Student: The target is a bacterial HTH araC/xylS-type domain-containing protein: MFRTEDIIDEIIQWIDLNIHKPLKIEDVATRAGYSKWHLQRVFMQVKDVSLGKYIRDKKLRLAARDLVETNESIIEIAFKYGFDSQQTFTRVFSNNYRLSPLKYRKIKRIKKSKTP

The starting design is a 77-residue minibinder: SPPTWEEIINLFNEAIRMLEEEGADPARIARKKAKFERIAAIGGDDPDAVAALDRLTWQVFDMMERVLFDLPPQDDQ

This is the structural model for those sequences.
Amino acid sequence: MFRTEDIIDEIIQWIDLNIHKPLKIEDVATRAGYSKWHLQRVFMQVKDVSLGKYIRDKKLRLAARDLVETNESIIEIAFKYGFDSQQTFTRVFSNNYRLSPLKYRKIKRIKKSKTP
Amino acid sequence: SPPTWEEIINLFNEAIRMLEEEGADPARIARKKAKFERIAAIGGDDPDAVAALDRLTWQVFDMMERVLFDLPPQDDQ
């Protein structure tokens, strides 16, 4: 018998493998064999965030890592994580990190290089 | 299994909290809350009220996704 936490962990692994795509709740629900209502309810019970917020935050964390660790352009990173445009990515990123992707890259690379 | 009246109410309230945290338009949030109050007043013994509250809750989740990903607002249906 599978526990709800185990099912959600499997769903998260699938999300991680597909993080480069636009992920709609319908796609995840179909993969899990759940109704949309059931998926959202159990996901919030286990993770204490909505599915949409989890996906958005994961994309942004990976984008933030790539901004610091790679020389990929802002538009390449936006496309890599399934955003429709650099403009949309920049607004979503800035709303979350309070810095544009370009400024985040500049500041975090400076701080990383000055760490003792 | 289908959600109970109480489960739908709890999910609605959580979705509204998250929507407020993401900075969505307060006027749109207020309209969803007002509609919630009208449906909740009908009571969970009415299957049309249960269906309406379920539908409203999904409208709030759709609104939240649009705010999270900076998508155009949907029309209220």

Where do they meet?

Tutor: Mainly along the binder's first and third helices, which cover a largely helical site. The target offers Trp37 and Met44 for packing, a loop carrying Asp48, Val49 and Ser50, and positive charges at Lys36, Lys53, Arg56 and Arg91. Every structure and effect on binding here is computed, not measured.

Student: On the binder's third helix, Phe69 rests against target Arg56. Would a candidate with Phe69 to Asp beat the start, our first baseline?

Tutor: Probably not; it is predicted to fall short, with no reliable placement on the target. An acid beside arginine sounds attractive, but apparently cannot replace the ring's packing.

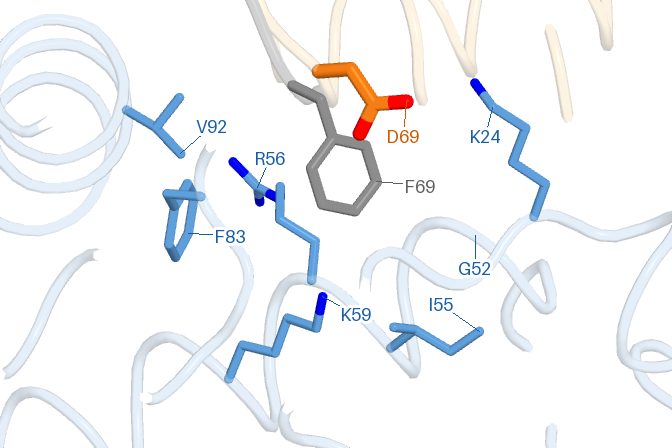
Phe69 to Asp, with the old side chain gray, the new one orange, and target residues including Ile55 and Arg56 blue. In every panel, a dashed line is a polar contact in that particular model; the discussion ignores those that don't recur across predictions.

Student: Glu22, on the binder's first helix, forms salt bridges with target Lys53 and Arg56. Would Glu22 to Trp bind better or worse?

Tutor: Worse, by prediction, and the binding position becomes uncertain. A neutral ring presumably cannot substitute for a charge paired with two basic residues.

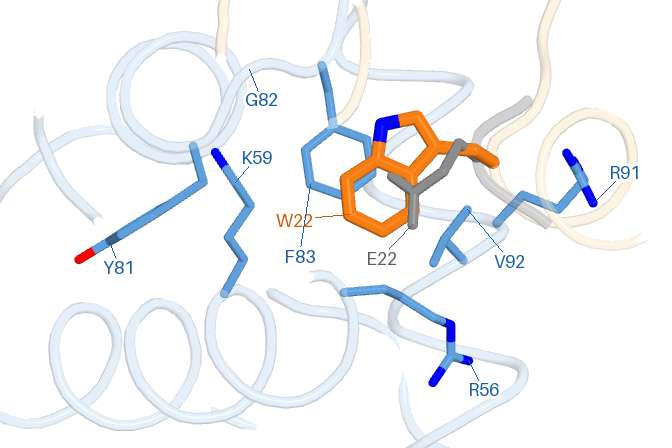
Glu22 to Trp near target Arg56 and Phe83, with the old binder overlaid on the new pose.

Student: Binder Ala30, on the second helix, has no lasting contact, while Trp58, on the third, lies against target Lys36, Trp37 and Gln40. Does Ala30 to Arg with Trp58 to Glu weaken or strengthen the grip?

Tutor: Neither; the modelled grip is essentially unchanged, though the binder sits differently. Its Arg30 stays unengaged, and Glu58 forms a salt bridge with target Lys36, perhaps offsetting the lost packing.

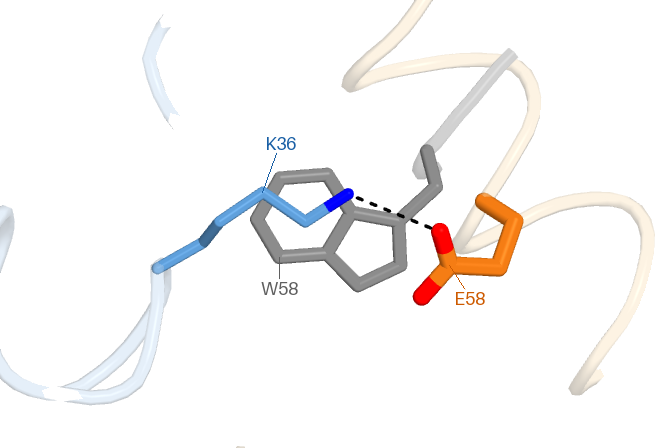
Trp58 to Glu beside target Lys36, with the old binder overlaid on the new pose.

Student: Ile8, on the first helix, touches target Trp37. What does Ile8 to Met do to engagement?

Tutor: No real change is predicted. Methionine only grazes that ring, while binder Phe69 gains contact with target Phe83, so loss and gain may cancel.

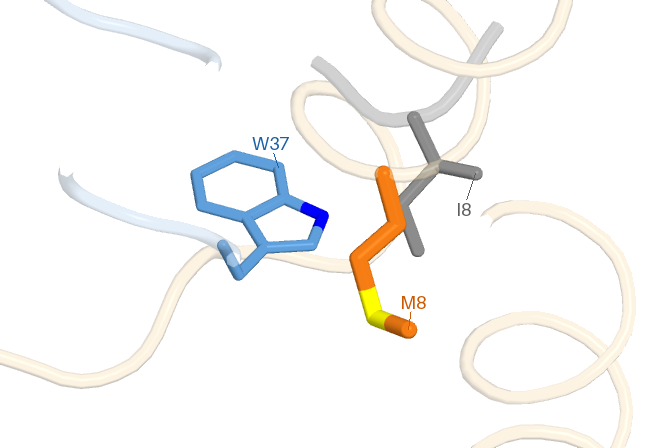
Ile8 to Met beside target Trp37.

Student: Its neighbour Glu7 just brushes target Arg41. How does Glu7 to Asp compare with the baseline?

Tutor: The computed affinities match closely. The shorter acid makes the same faint contact, suggesting that its length matters little.

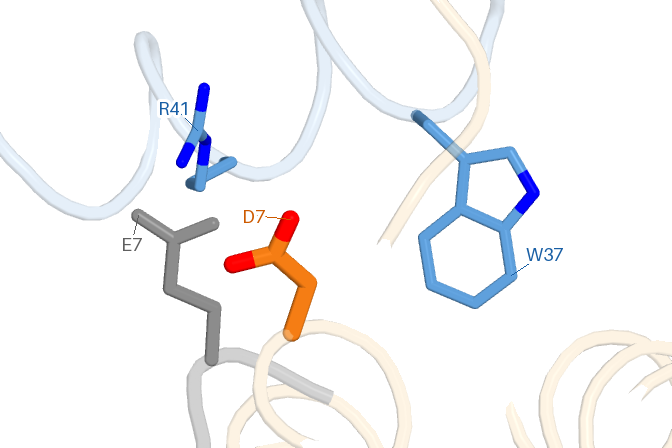
Glu7 to Asp near target Trp37 and Arg41.

Student: Pro3, in the binder's opening loop, leans on target Trp37. Would Pro3 to Phe, together with Glu7 to Phe, beat the baseline?

Tutor: Probably not; binding is predicted to weaken, and no dependable pose emerges. Losing proline's rigidity or glutamate's charge could be responsible.

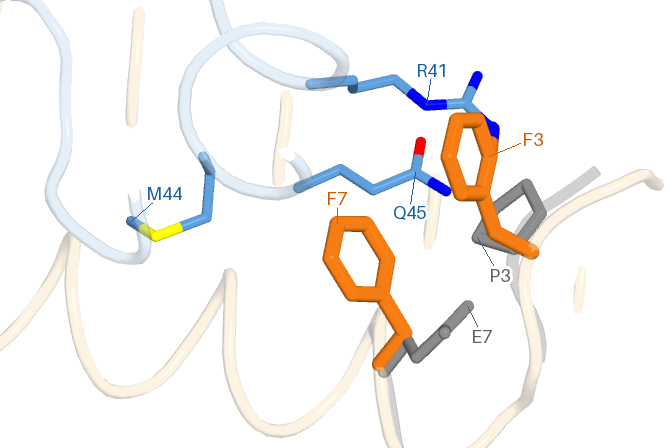
Pro3 to Phe and Glu7 to Phe near target Arg41, Met44 and Gln45, with the old binder overlaid on the new pose.

Student: Asp70, in the loop after the third helix, touches target Arg91 and pairs with its charge. Is Asp70 to Val, with Glu7 to Leu, better or worse?

Tutor: Worse in the prediction, without a trustworthy placement. Valine cannot keep the salt bridge, but neither replacement can be blamed separately. The start remains the baseline.

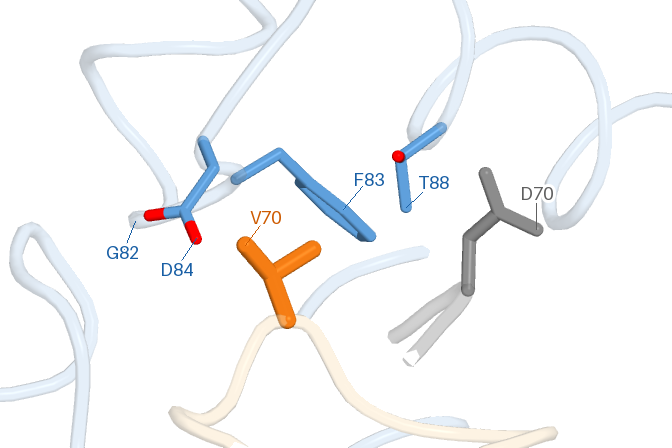
Asp70 to Val near target Phe83, Asp84 and Thr88, with the old binder overlaid on the new pose.

Student: Met18, on the first helix, nestles against target Met44, Val49 and Ser50. Does Met18 to Glu weaken or strengthen the grip?

Tutor: It greatly strengthens the predicted grip, and this candidate becomes the baseline. Glu18 hydrogen-bonds to both the backbone and side chain of target Ser50 and lies against Ser50 and Lys53. These directed bonds probably suit the loop better than nonpolar contact, even though binder Leu68 loses its packing against target Arg56.

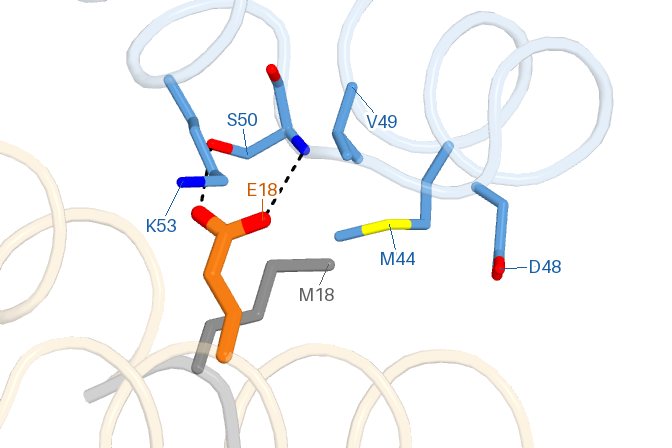
Met18 to Glu among target Met44, Val49, Ser50 and Lys53.

Student: Binder Glu7 now grazes target Gln45, and Glu22 still bridges target Lys53 and Arg56. What follows from Glu7 to Met with Glu22 to Tyr?

Tutor: Much weaker engagement is expected. Met7 settles against target Gln45, and Tyr22 against target Arg56 and Asn95. However, both salt bridges disappear, as does a backbone hydrogen bond from binder Leu68 to target Arg56. Given the earlier tryptophan result, losing Glu22 is the likelier cause.

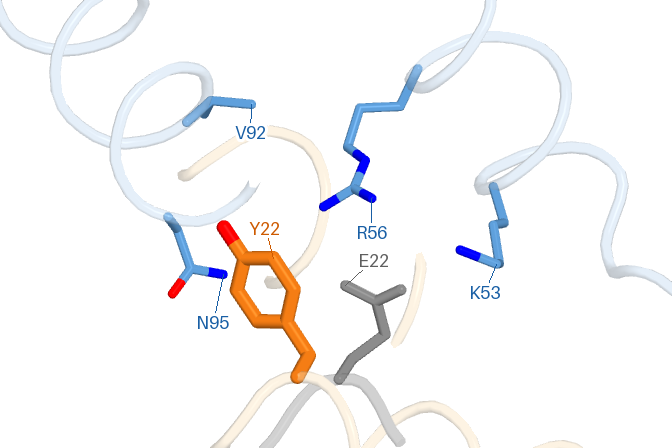
Glu22 to Tyr near target Lys53, Arg56 and Asn95.

Student: In this baseline, binder Trp58 touches only target Trp37. How does Trp58 to Gln compare in affinity?

Tutor: It is predicted to outperform the baseline and is carried forward. Gln58 rests on the same ring, so the contacts do not explain the gain.

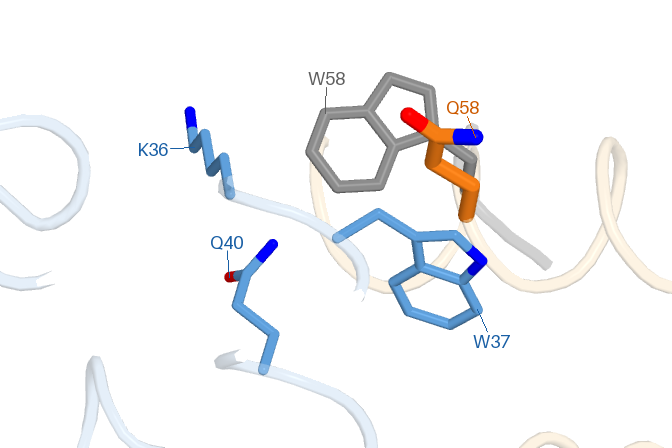
Trp58 to Gln near target Lys36, Trp37 and Gln40.

Student: Would Gln58 to Arg, at that same contact with target Trp37, beat the new baseline?

Tutor: Probably not; they are modelled as even, so Gln58 stays. Arginine also lies against the ring, suggesting that either flexible polar side chain serves.

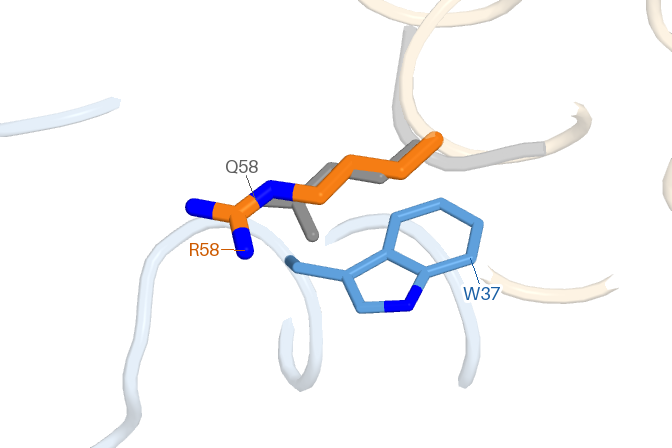
Gln58 to Arg beside target Trp37.

Student: Binder Glu18 holds target Ser50 through two hydrogen bonds and touches target Lys53. Would Glu18 to Gln bind better or worse?

Tutor: Worse, as computed. Gln18 keeps the backbone bond and touches target Met44, but loses the serine side chain and the lysine. Binder Glu14 no longer sits close to the like charge of target Asp48, yet that does not compensate. The charged carboxylate seems to matter at position 18, perhaps as a stronger hydrogen-bond acceptor.

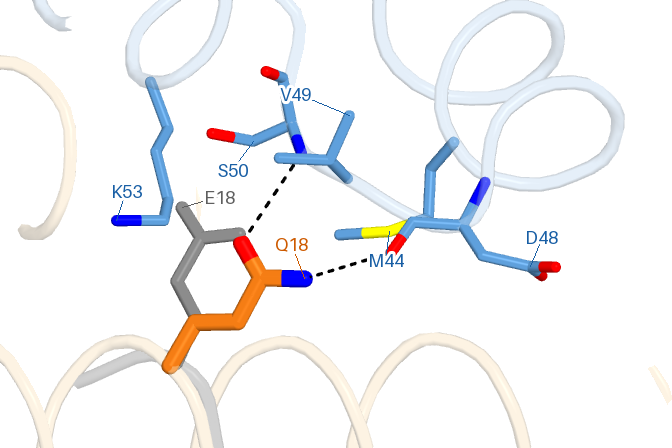
Glu18 to Gln near target Met44, Ser50 and Lys53.

Student: In the baseline, that first-helix Glu14 rests on target Met44 near Asp48, while binder Asp70 pairs with target Arg91. Does Glu14 to Lys with Asp70 to Gly weaken or strengthen the grip?

Tutor: It strengthens the predicted grip, and both replacements join the baseline. Lys14 keeps the packing and forms a salt bridge with target Asp48. Gly70 hydrogen-bonds to target Arg91 through its backbone, and binder Phe69 gains contact with target Ile55. Turning repulsion into attraction plausibly helps, though neither replacement is seen alone.

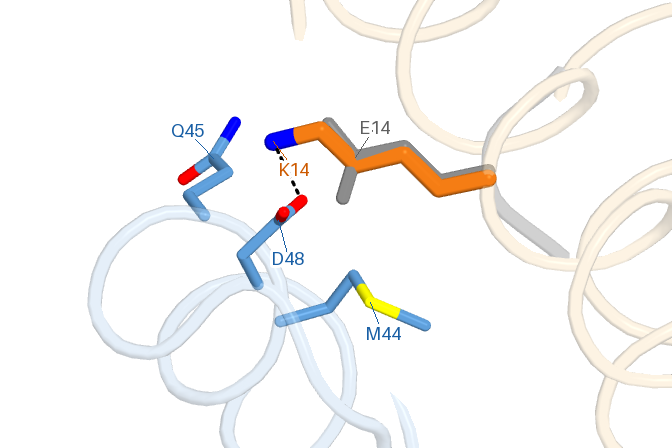
Glu14 to Lys near target Met44, Gln45 and Asp48.

Student: Phe61, on the third helix, spans target Trp37, Gln40 and Met44. What does Phe61 to Ile do to engagement?

Tutor: The prediction is weaker engagement. Ile61 keeps the first two contacts but misses the methionine, and binder Asp54 loses its hydrogen bond to target Trp37. The smaller, branched side chain probably lacks the reach to fill this patch.

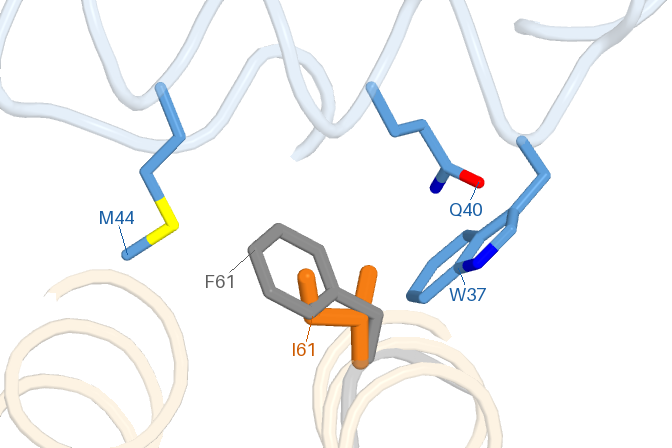
Phe61 to Ile among target Trp37, Gln40 and Met44.

Student: Glu65, on the same helix, touches target Ile25 and bridges to target Lys36, close to the target's like-charged Glu26. Binder Gly70 has its backbone bond to target Arg91. How does Glu65 to Ser with Gly70 to Lys compare?

Tutor: Its expected affinity falls short of the baseline. Ser65 has no stable partner, while Lys70 keeps the backbone bond and lies along target Arg91, Val92 and Asn95. Binder Phe69 trades target Gly52 and Ile55 for Phe83. The lost salt bridge may outweigh the added packing, or lysine may be unwelcome beside arginine.

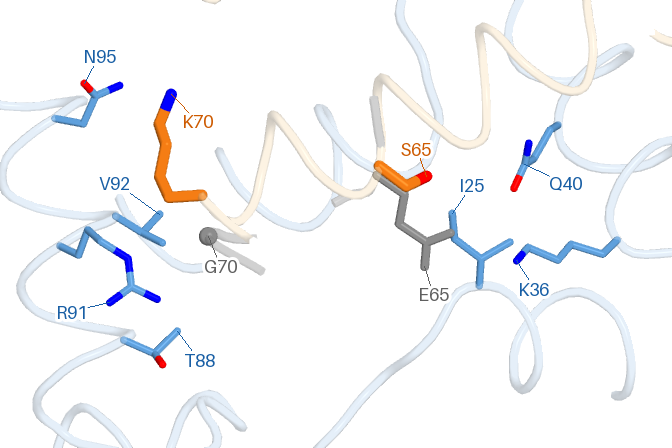
Glu65 to Ser and Gly70 to Lys with target Ile25, Lys36, Arg91 and Val92.

Student: Binder Leu71, in the closing loop, only skims target Asp84, and Glu22 pairs with target Lys53 and Arg56. Would Glu22 to Ser with Leu71 to Ser beat the baseline?

Tutor: Probably not; it is predicted to bind less well. Neither serine holds a consistent contact. Losing the salt bridges is the likely cost, in line with the other candidates that remove Glu22.

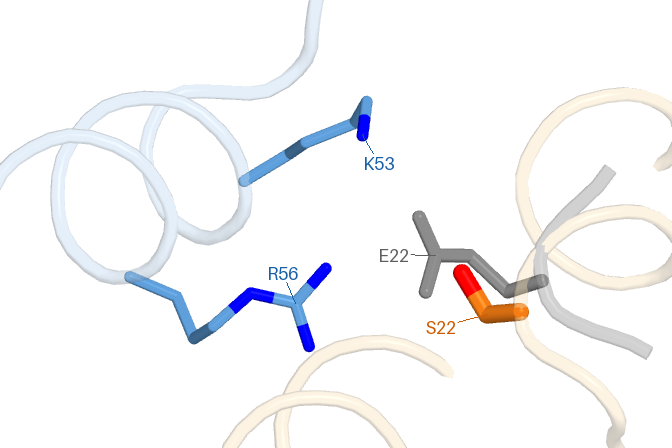
Glu22 to Ser near target Lys53 and Arg56.

Student: Which candidate ranks highest overall?

Tutor: The one combining Glu14 to Lys, Met18 to Glu, Trp58 to Gln and Asp70 to Gly. It is predicted to bind far better than the start, with a confidently modelled interface.

Its sequence is: SPPTWEEIINLFNKAIRELEEEGADPARIARKKAKFERIAAIGGDDPDAVAALDRLTQQVFDMMERVLFGLPPQDDQ

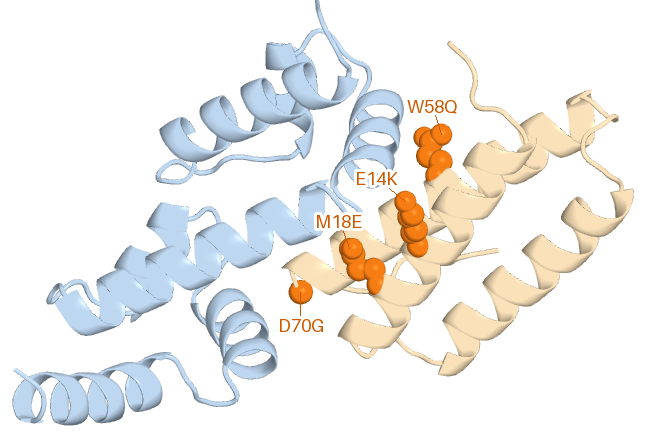
The final complex, with the target pale blue, the binder pale orange, and side chains that differ from the start as orange spheres.

Student: So what does this target want from a binder?

Tutor: On the first helix, the predictions favor Glu18 for hydrogen bonds to target Ser50, and Glu22 for the charges of target Lys53 and Arg56. They also favor Lys14 opposite target Asp48, at least when accompanied by Gly70, whose backbone meets target Arg91.

On the third helix, they favor aromatic packing, with Phe61 across target Trp37, Gln40 and Met44, and Phe69 against target Gly52, Ile55 and Arg56. Binder position 58 does better with glutamine than tryptophan, and arginine serves about as well as glutamine. Keeping Glu65 near target Lys36 looks prudent, though the evidence is a paired change.

They argue against neutralizing binder positions 18 or 22, shrinking Phe61, or putting an acid in place of Phe69 merely because a target arginine is nearby.